The surface we are looking at belongs to a YdhR family protein from Brenneria. It is mostly helical, with a few strand and loop residues, and it mixes a hydrophobic patch of leucine, isoleucine and tryptophan with plenty of charged side chains. Covering it is a nanobody of 117 residues.

Here is the target: MAYLLQVTYRPSARQLGSTRAETFQLAQKINKIDGLIAKIWMSDPQAGLRGGTYLFDDRAHAEAWRDEVMRARTEEGATDMQAHIFEVLDDFTALTWNTPRSWVK

And here is the starting nanobody: QVQLVESGGGLVQSGDSLRLSCTASGRTVGLNFMGWYRQAPGKRRELVADILRSGRAYYADSVKGRFTISRDNTKDTVYLQMNSLKPEDTAVYYCNAASIELFIVYWGKGTQVTVSS

Computed backbone of the complex, before any changes:
């Protein structure tokens, strides 16, 4: 049973100023966390929103990462931070799963 | 801004142990990852070990069973206990930290570890 952690927020000035190299290093670290199957990195600059949608192999791993991400918010950090955990409906998801061609190389 | 200061490097003999320390100072709230990378002459920088605030640790295969990473969140300090050192462990060891909240990665200036045969 897979679980989905969806996180959305309004990015801080520091997040908006991060370099591509810093972002890749952070992604490499995130790729090693327990139970992570995938992370979809999300941005809507027009609405002033960023986020990540994480697919985990179980709920405990999703909860542990939610707690890590939501821990110790600062004034200089993101605002309107929201995190929700969903059970993945495996049969419907599998039927409607198509991988973007740009990701397969 | 966060500054990372390493200590504990040095020259030792094969089979010896060393303990590295790295203290983060400045605006350190939200350092999700703290860890160690190393770079030997003529080689690329590689991950040695990384640790989350929760204490969950991750190791390169080449150091598993010999090295132990730990952190003290009250002191914003990460430690690397390096046992059974080998000449191939010779490298500059860099402290590294990352904040998911700020999307920032910090690097220390490094500390030399030299293991003679």
């Amino acid at each position: 049973m897979a679980y989905l952690l969806q996180v959305t927020y309004r990015p801080s000035a520091r997040q908006l100023g991060s370099t591509r190299a810093e972002t890749f290093q952070l992604a490499q670290k995130i790729n090693k966390i327990d139970g992570l199957i995938a992370k979809i990195w999300m941005s809507d600059p027009q609405a002033g929103l960023r986020g990540g949608t994480y697919l985990f192999d179980d709920r405990a791993h999703a909860e542990a990462w939610r707690d890590e991400v939501m821990r110790a918010r600062t004034e200089e950090g993101a605002t309107d931070m929201q995190a929700h955990i969903f059970e993945v409906l495996d049969d419907f998801t599998a039927l409607t799963w198509n991988t973007p061609r740009s990701w397969v190389k | 801004q966060v500054q990372l200061v390493e200590s504990g490097g040095g020259l030792v003999q094969s089979g010896d142990s060393l303990r590295l320390s790295c203290t983060a100072s400045g605006r350190t709230v939200g350092l999700n990852f703290m860890g160690w990378y190393r770079q030997a002459p003529g080689k690329r920088r590689e991950l040695v070990a990384d640790i989350l605030r929760s204490g969950r640790a991750y190791y390169a295969d080449s150091v598993k069973g010999r090295f132990t990473i730990s952190r003290d969140n009250t002191k914003d300090t990460v430690y690397l206990q390096m046992n059974s050192l080998k000449p191939e462990d010779t490298a500059v060891y860099y402290c590294n930290a990352a904040s998911i909240e700020l999307f920032i990665v910090y690097w220390g200036k490094g500390t030399q570890v030299t293991v003679s045969s």

Every structure and binding outcome here is a computed prediction, and none has been measured in an assay. Residues are numbered sequentially along each chain, without an antibody numbering scheme.

At the outset, the binder's Phe33, Asp50, Asn96 and Ala98 gather around target Lys29. From the binder's CDR3 loop, Ile100 rests on target Trp65, and Phe103 on target Leu26 and Trp41. This design is the current lead, and each variant is built on, and compared with, whichever design holds that place.

## Variant 1: CDR1 and CDR3

Phe33His, Ala98Met, Leu102Val and Tyr106Trp together are predicted to weaken binding greatly. In the lead, Phe33 lies against target Lys29 and Trp65, Ala98 also meets Lys29, and Leu102 touches target Arg14 and Glu76. Binder Tyr106 has no consistent partner. The variant cannot be placed reliably on the target. Extra polarity and bulk around Lys29 may be responsible, but we cannot separate the four substitutions.

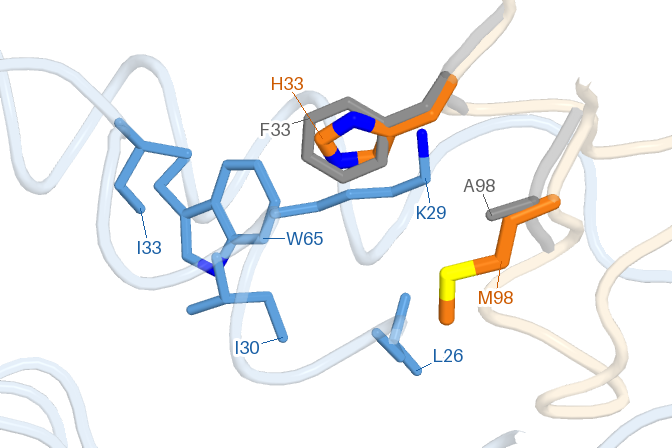
Phe33His and Ala98Met are overlaid on the earlier pose, with old side chains gray, new ones orange, and target residues including Lys29 and Trp65 blue. The close-ups each come from a single predicted structure, whose polar contacts are dashed; the text goes by what most predictions agree on, which may be fewer bonds.

## Variant 2: All three loops

Combining Asn32His, Asp50Ser, Arg56His and Val105Ser ranks far worse. The original residues supply a hydrogen bond to target Glu68, salt bridges to target Lys29 and Asp34, and contact with target Glu22 and Gln25. No dependable binding mode emerges, so the loss of those charge pairs is only a plausible cause.

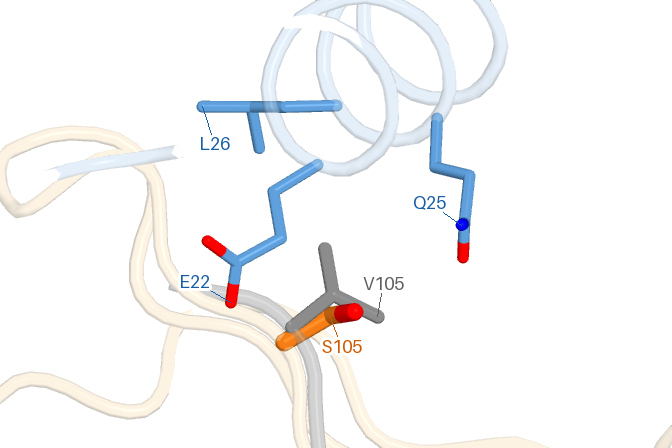
Val105Ser is laid onto the earlier pose beside target Glu22, Gln25 and Leu26.

## Variant 3: Glycine at 53

Arg53Gly, in CDR2, is predicted to strengthen binding. The arginine sits against target Arg71, putting positive charge beside positive charge. With glycine, the binder's backbone at 53 and 54 hydrogen-bonds to target Glu68, and its backbone at Leu31 to target Arg71. Relief of repulsion probably helps, although the binder's own Arg71 now approaches that same arginine, and binder Glu101 loses a hydrogen bond to target Thr74. This becomes the current lead.

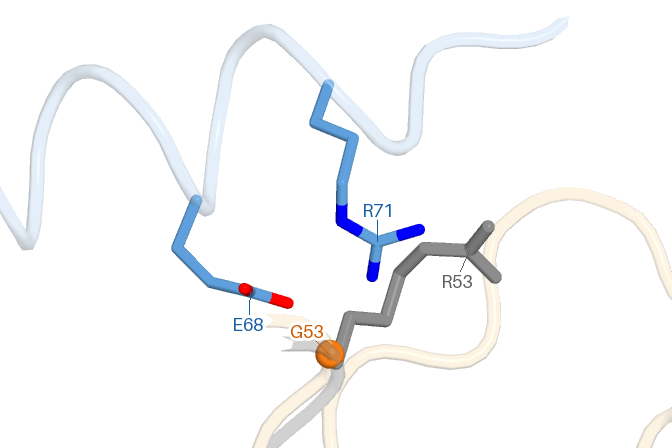
Arg53Gly is shown with target Glu68 and Arg71.

## Variant 4: CDR2 and CDR3

With Leu52Val, Glu101Trp, Leu102Gln and Val105Thr, the design underperforms badly in silico. The shorter Val52 no longer reaches target Trp65, and Gln102 lets go of target Glu76. Trp101 exchanges contact with target Arg73 and Gly77 for Tyr9, Val69, Ala72 and Met81, while Thr105 adds a hydrogen bond to target Gln25. The new contacts apparently fail to repay the disturbance, though no single substitution can be blamed.

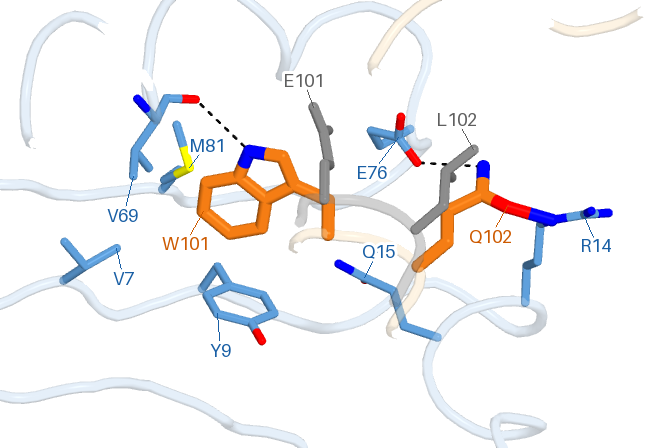
Glu101Trp and Leu102Gln appear among target Tyr9, Arg14, Val69, Glu76 and Met81.

## Variant 5: Positions 33, 102, 104 and 105

Phe33Met, Leu102Asn, Ile104Asp and Val105Ala are expected to hurt severely. In the lead, Phe33 covers target Lys29 and Trp65, Leu102 and Ile104 lie along target Arg14, and Val105 meets target Gln25. Each replacement is smaller or more polar, so lost hydrophobic surface is a reasonable guess, but the modelled complex is too uncertain to check it.

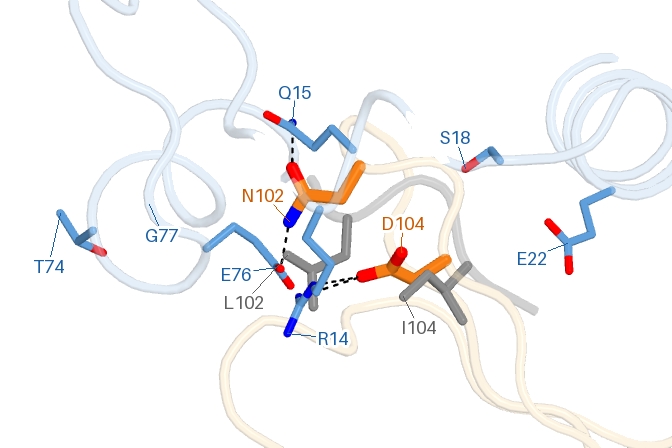
Leu102Asn and Ile104Asp are drawn near target Arg14, Gln15, Glu22 and Glu76.

## Variant 6: Alanine at 99

Ser99Ala, in CDR3, ranks worse. The serine only grazes target Leu26, and the alanine has no lasting contact. Elsewhere, binder Phe103 gains contact with target Thr23, and binder Arg27 no longer sits close to the positive charge of target Arg14. These changes do not explain the result.

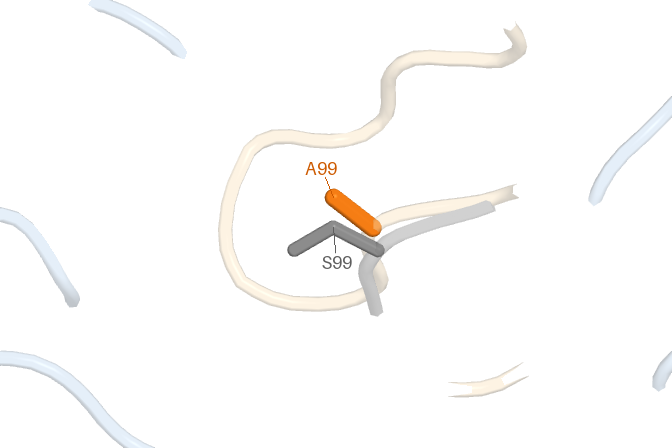
Ser99Ala is shown with no target residue near enough to draw.

## Variant 7: Phenylalanine at 50

Asp50Phe is predicted to diminish binding sharply. This CDR2 aspartate forms a salt bridge with target Lys29, and with phenylalanine the nanobody finds no convincing placement. Here one substitution is responsible. The likely reason is that the lysine loses its countercharge, and the large ring may also crowd the site.

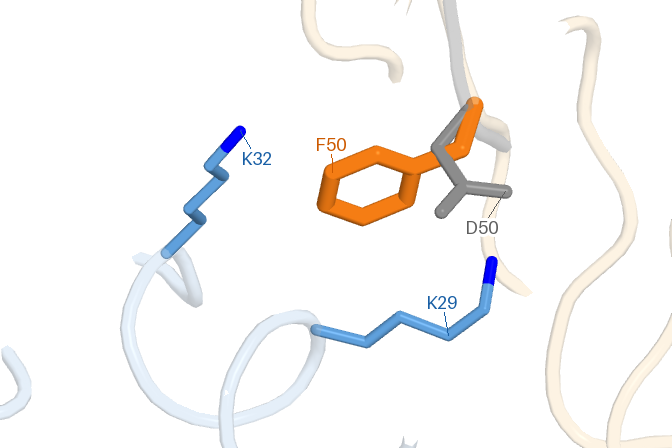
Asp50Phe is superimposed on the earlier pose next to target Lys29 and Lys32.

## Variant 8: Aromatic side chains

The set Gly30Trp, Asn32Tyr, Asn96Tyr and Phe103Tyr ranks much worse. In the lead, Gly30 skims target Ala72, Asn32 and Asn96 hydrogen-bond to target Glu68 and Lys29 respectively, and Phe103 sits on target Leu26 and Trp41. Every replacement is larger, which suggests crowding, but there is no trustworthy structure to show where.

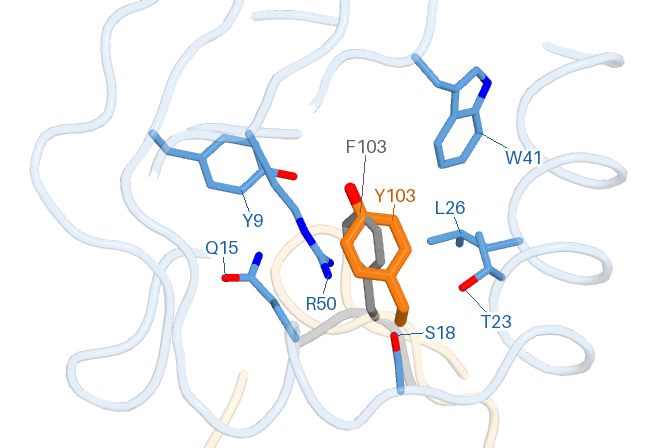
Phe103Tyr is laid onto the earlier pose among target Gln15, Thr23, Leu26 and Trp41.

## Variant 9: CDR1 and position 58

Arg27Leu, Gly30Ser, Leu31Tyr and Tyr58His are predicted to weaken binding substantially. Leucine cannot keep Arg27's salt bridge to target Glu76, and histidine offers a smaller ring where Tyr58 leans on target Lys32 and Ile33. The other two add bulk near target Arg71 and Ala72. Any of these could matter, since the variant's position on the target is unresolved.

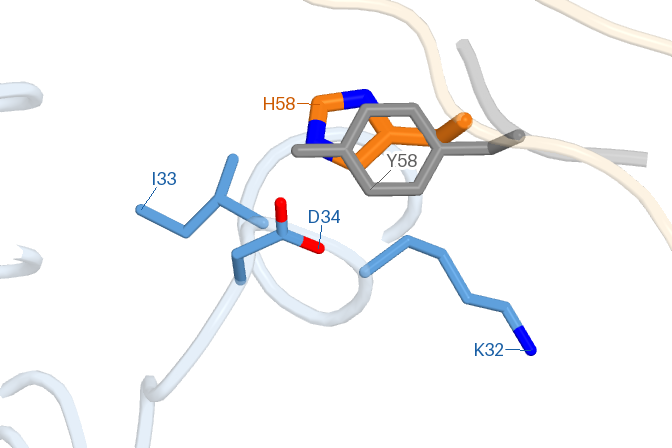
Tyr58His is shown beside target Lys32, Ile33 and Asp34.

## Variant 10: Positions 53, 56, 101 and 102

Gly53Tyr, Arg56Glu, Glu101Ala and Leu102Ser together are predicted to boost binding. Tyr53 keeps the backbone hydrogen bond to target Glu68 and lays an uncharged ring against target Arg71, generally a favorable pairing. Ala101 tucks against target Ala72, Arg73 and Glu76. Ser102 stays on target Arg14 and makes a backbone-to-backbone hydrogen bond with target Gln15.

Glu56 looks less comfortable: it replaces a salt bridge to target Asp34 with a like-charge pair, though it hydrogen-bonds to that residue's backbone. Elsewhere, the backbone of binder Gly30 gains a hydrogen bond to target Glu75, while that of Leu31 loses its bond to target Arg71. The credit belongs to the set, and all four substitutions carry forward in the current lead.

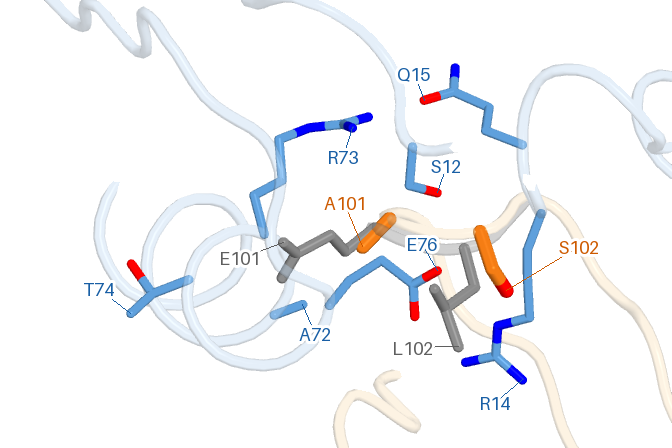
Glu101Ala and Leu102Ser appear with target Arg14, Gln15, Ala72, Arg73 and Glu76.

## Variant 11: Positions 30, 53, 54 and 101

Gly30Leu, Tyr53Glu, Ser54Asn and Ala101Pro together are expected to hurt a great deal. The lead uses its backbone at 30 to bond with target Glu75, and at 53 and 54 with target Glu68, while Ala101 fits against target Ala72 and Arg73. Removing a glycine and adding a proline both restrict the backbone and might distort these loops. Without a reliable complex, that remains conjecture.

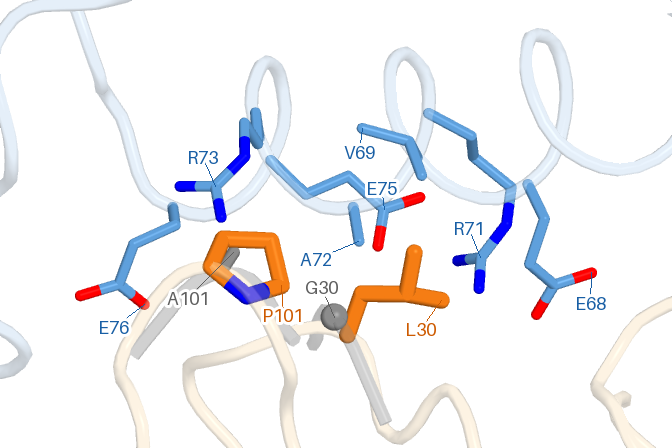
Ala101Pro and Gly30Leu are overlaid on the earlier pose near target Ala72, Arg73, Glu75 and Glu76.

## Variant 12: Methionine at 101

Ala101Met underperforms in silico. The alanine's contacts with target Ala72, Arg73 and Glu76 give way to methionine contacts with target Tyr9 and Met81. Binder Arg27 also loses its salt bridge to Glu76, and binder Ile100 its backbone hydrogen bond to Arg73. Tryptophan reaches the same pair of residues in variant 4, which suggests that a bulky side chain gets there at the expense of the fit along the helix.

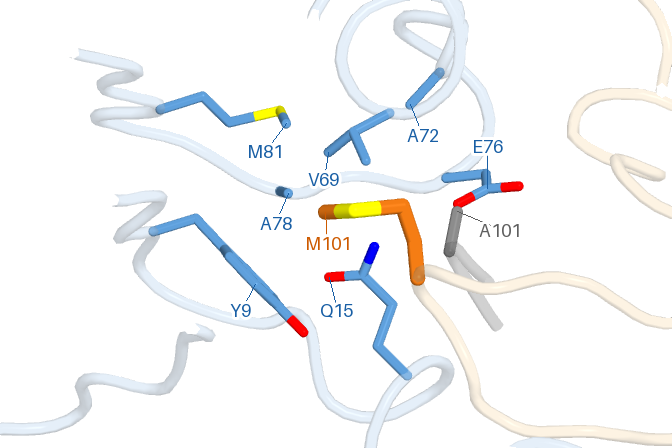
Ala101Met is drawn among target Tyr9, Ala72, Glu76 and Met81.

## Variant 13: Tryptophan at 103

Phe103Trp is predicted to diminish binding. The larger ring keeps target Thr23, Leu26 and Trp41 as neighbors but trades target Gln15 for Arg50, and binder Ser102 slips off target Arg14. Although new contacts form elsewhere, the loop seems to accommodate tryptophan less well than phenylalanine.

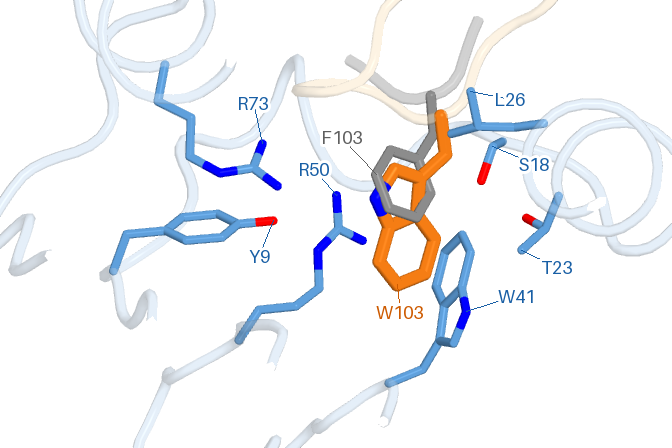
Phe103Trp is shown with target Thr23, Leu26, Trp41 and Arg50.

## Variant 14: Arginine at 53

Tyr53Arg, which restores the starting residue, ranks worse. Tyrosine's contact with target Arg71 and its backbone hydrogen bond to target Glu68 disappear, leaving an arginine that merely brushes Glu68. Binder Asn32 loses part of its hold on Glu68, and binder Arg27 its salt bridge to target Glu76. Taken with variant 3, this suggests that positive charge is unwelcome beside target Arg71.

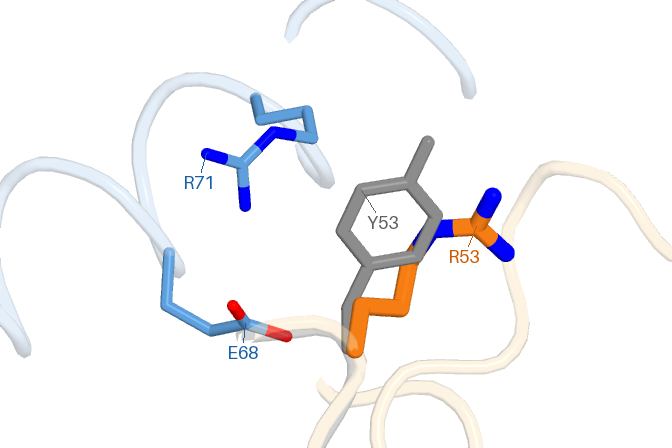
Tyr53Arg appears beside target Glu68 and Arg71.

## Variant 15: Histidine at 104

Ile104His leaves predicted binding about the same. Isoleucine touches target Ser18. Histidine keeps that contact and adds hydrogen bonds to target Glu22 and the backbone of target Arg14, while binder Ser54 loses its bond to target Glu68. Gains and losses may cancel, particularly as polar groups must give up water to pair. The current lead keeps isoleucine.

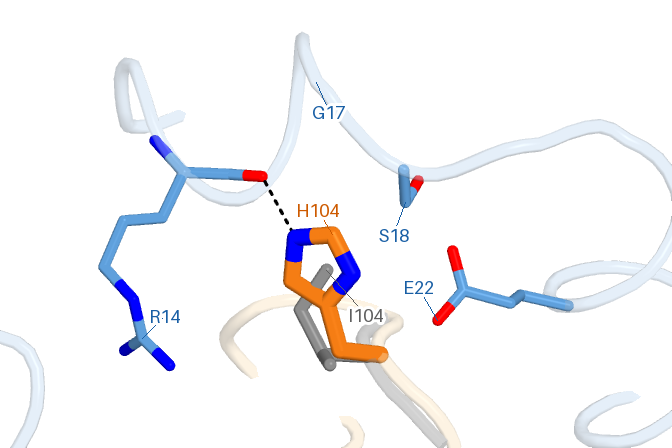
Ile104His is drawn with target Arg14, Gly17, Ser18 and Glu22.

## Variant 16: Valine at 100

Ile100Val ranks about level with the current lead. Both residues nestle against target Leu26, Trp65 and Val69, and both make a backbone hydrogen bond to target Arg73. Isoleucine's extra carbon appears to matter little, and the substitution is not carried forward.

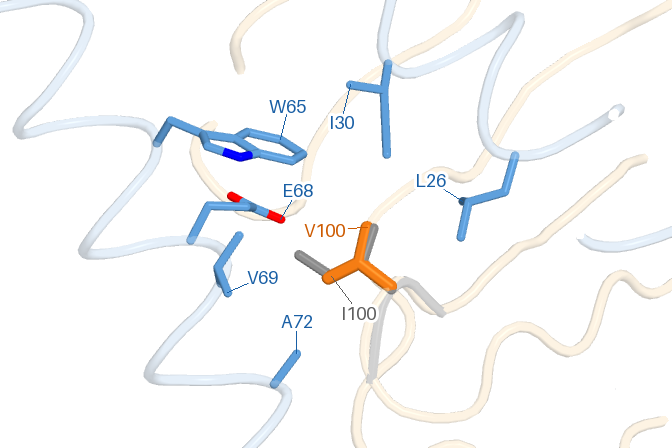
Ile100Val is shown among target Leu26, Ile30, Trp65 and Val69.

## Variant 17: Aspartate at 32

Asn32Asp, in CDR1, is predicted to weaken binding greatly. Asparagine hydrogen-bonds to both the side chain and the backbone of target Glu68. Aspartate has nearly the same shape, but lacks the amide donor and brings a negative charge up to that glutamate. A new salt bridge to target Arg71 apparently cannot compensate.

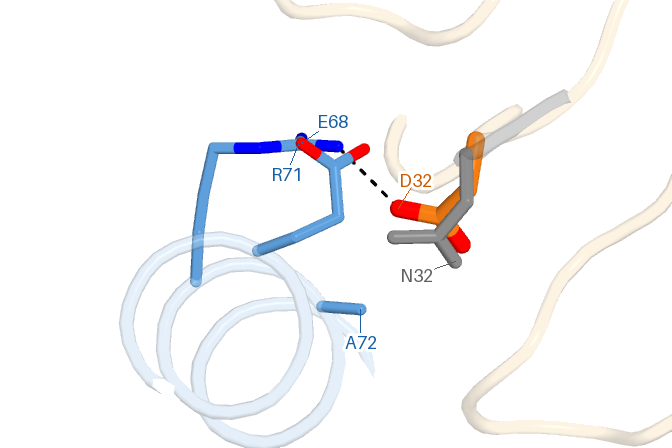
Asn32Asp appears next to target Glu68, Arg71 and Ala72.

## What this target wants

The best design overall is variant 10, which ranks far better than the start and differs from it by Arg53Tyr, Arg56Glu, Glu101Ala and Leu102Ser.

Here is its sequence: QVQLVESGGGLVQSGDSLRLSCTASGRTVGLNFMGWYRQAPGKRRELVADILYSGEAYYADSVKGRFTISRDNTKDTVYLQMNSLKPEDTAVYYCNAASIASFIVYWGKGTQVTVSS

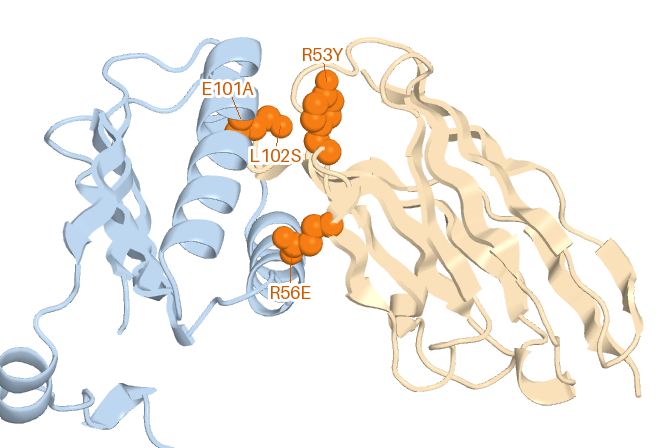
The whole final complex shows the target in pale blue and the binder in pale orange, with side chains that differ from the start as orange spheres.

The predictions favor well-matched polar partners for target Lys29 and Glu68. The clearest cases are binder Asp50, a countercharge for the lysine, and binder Asn32, a neutral hydrogen-bond donor for the glutamate. Binder Tyr37 and Asn96 also bond to Lys29, and the binder's backbone at 53 and 54 to Glu68. At binder position 53, uncharged glycine or tyrosine is favored over arginine.

Over the hydrophobic patch, the favored design places Phe33, Leu52, Ile100 and Phe103. Valine serves about as well at 100, phenylalanine is preferred to tryptophan at 103, and positions 33 and 52 are never varied alone. Alanine is preferred to methionine at binder position 101, while 104 accepts isoleucine or histidine. Binder Ser99 is worth keeping for reasons the contacts do not reveal, and Glu56 and Ser102 have support only as part of a set.

The predictions argue against negative charge at binder position 32, arginine at 53, a bulky ring in place of Asp50, and extra bulk at 101 or 103. They also caution us against judging a substitution by the contacts it adds without asking which ones it displaces.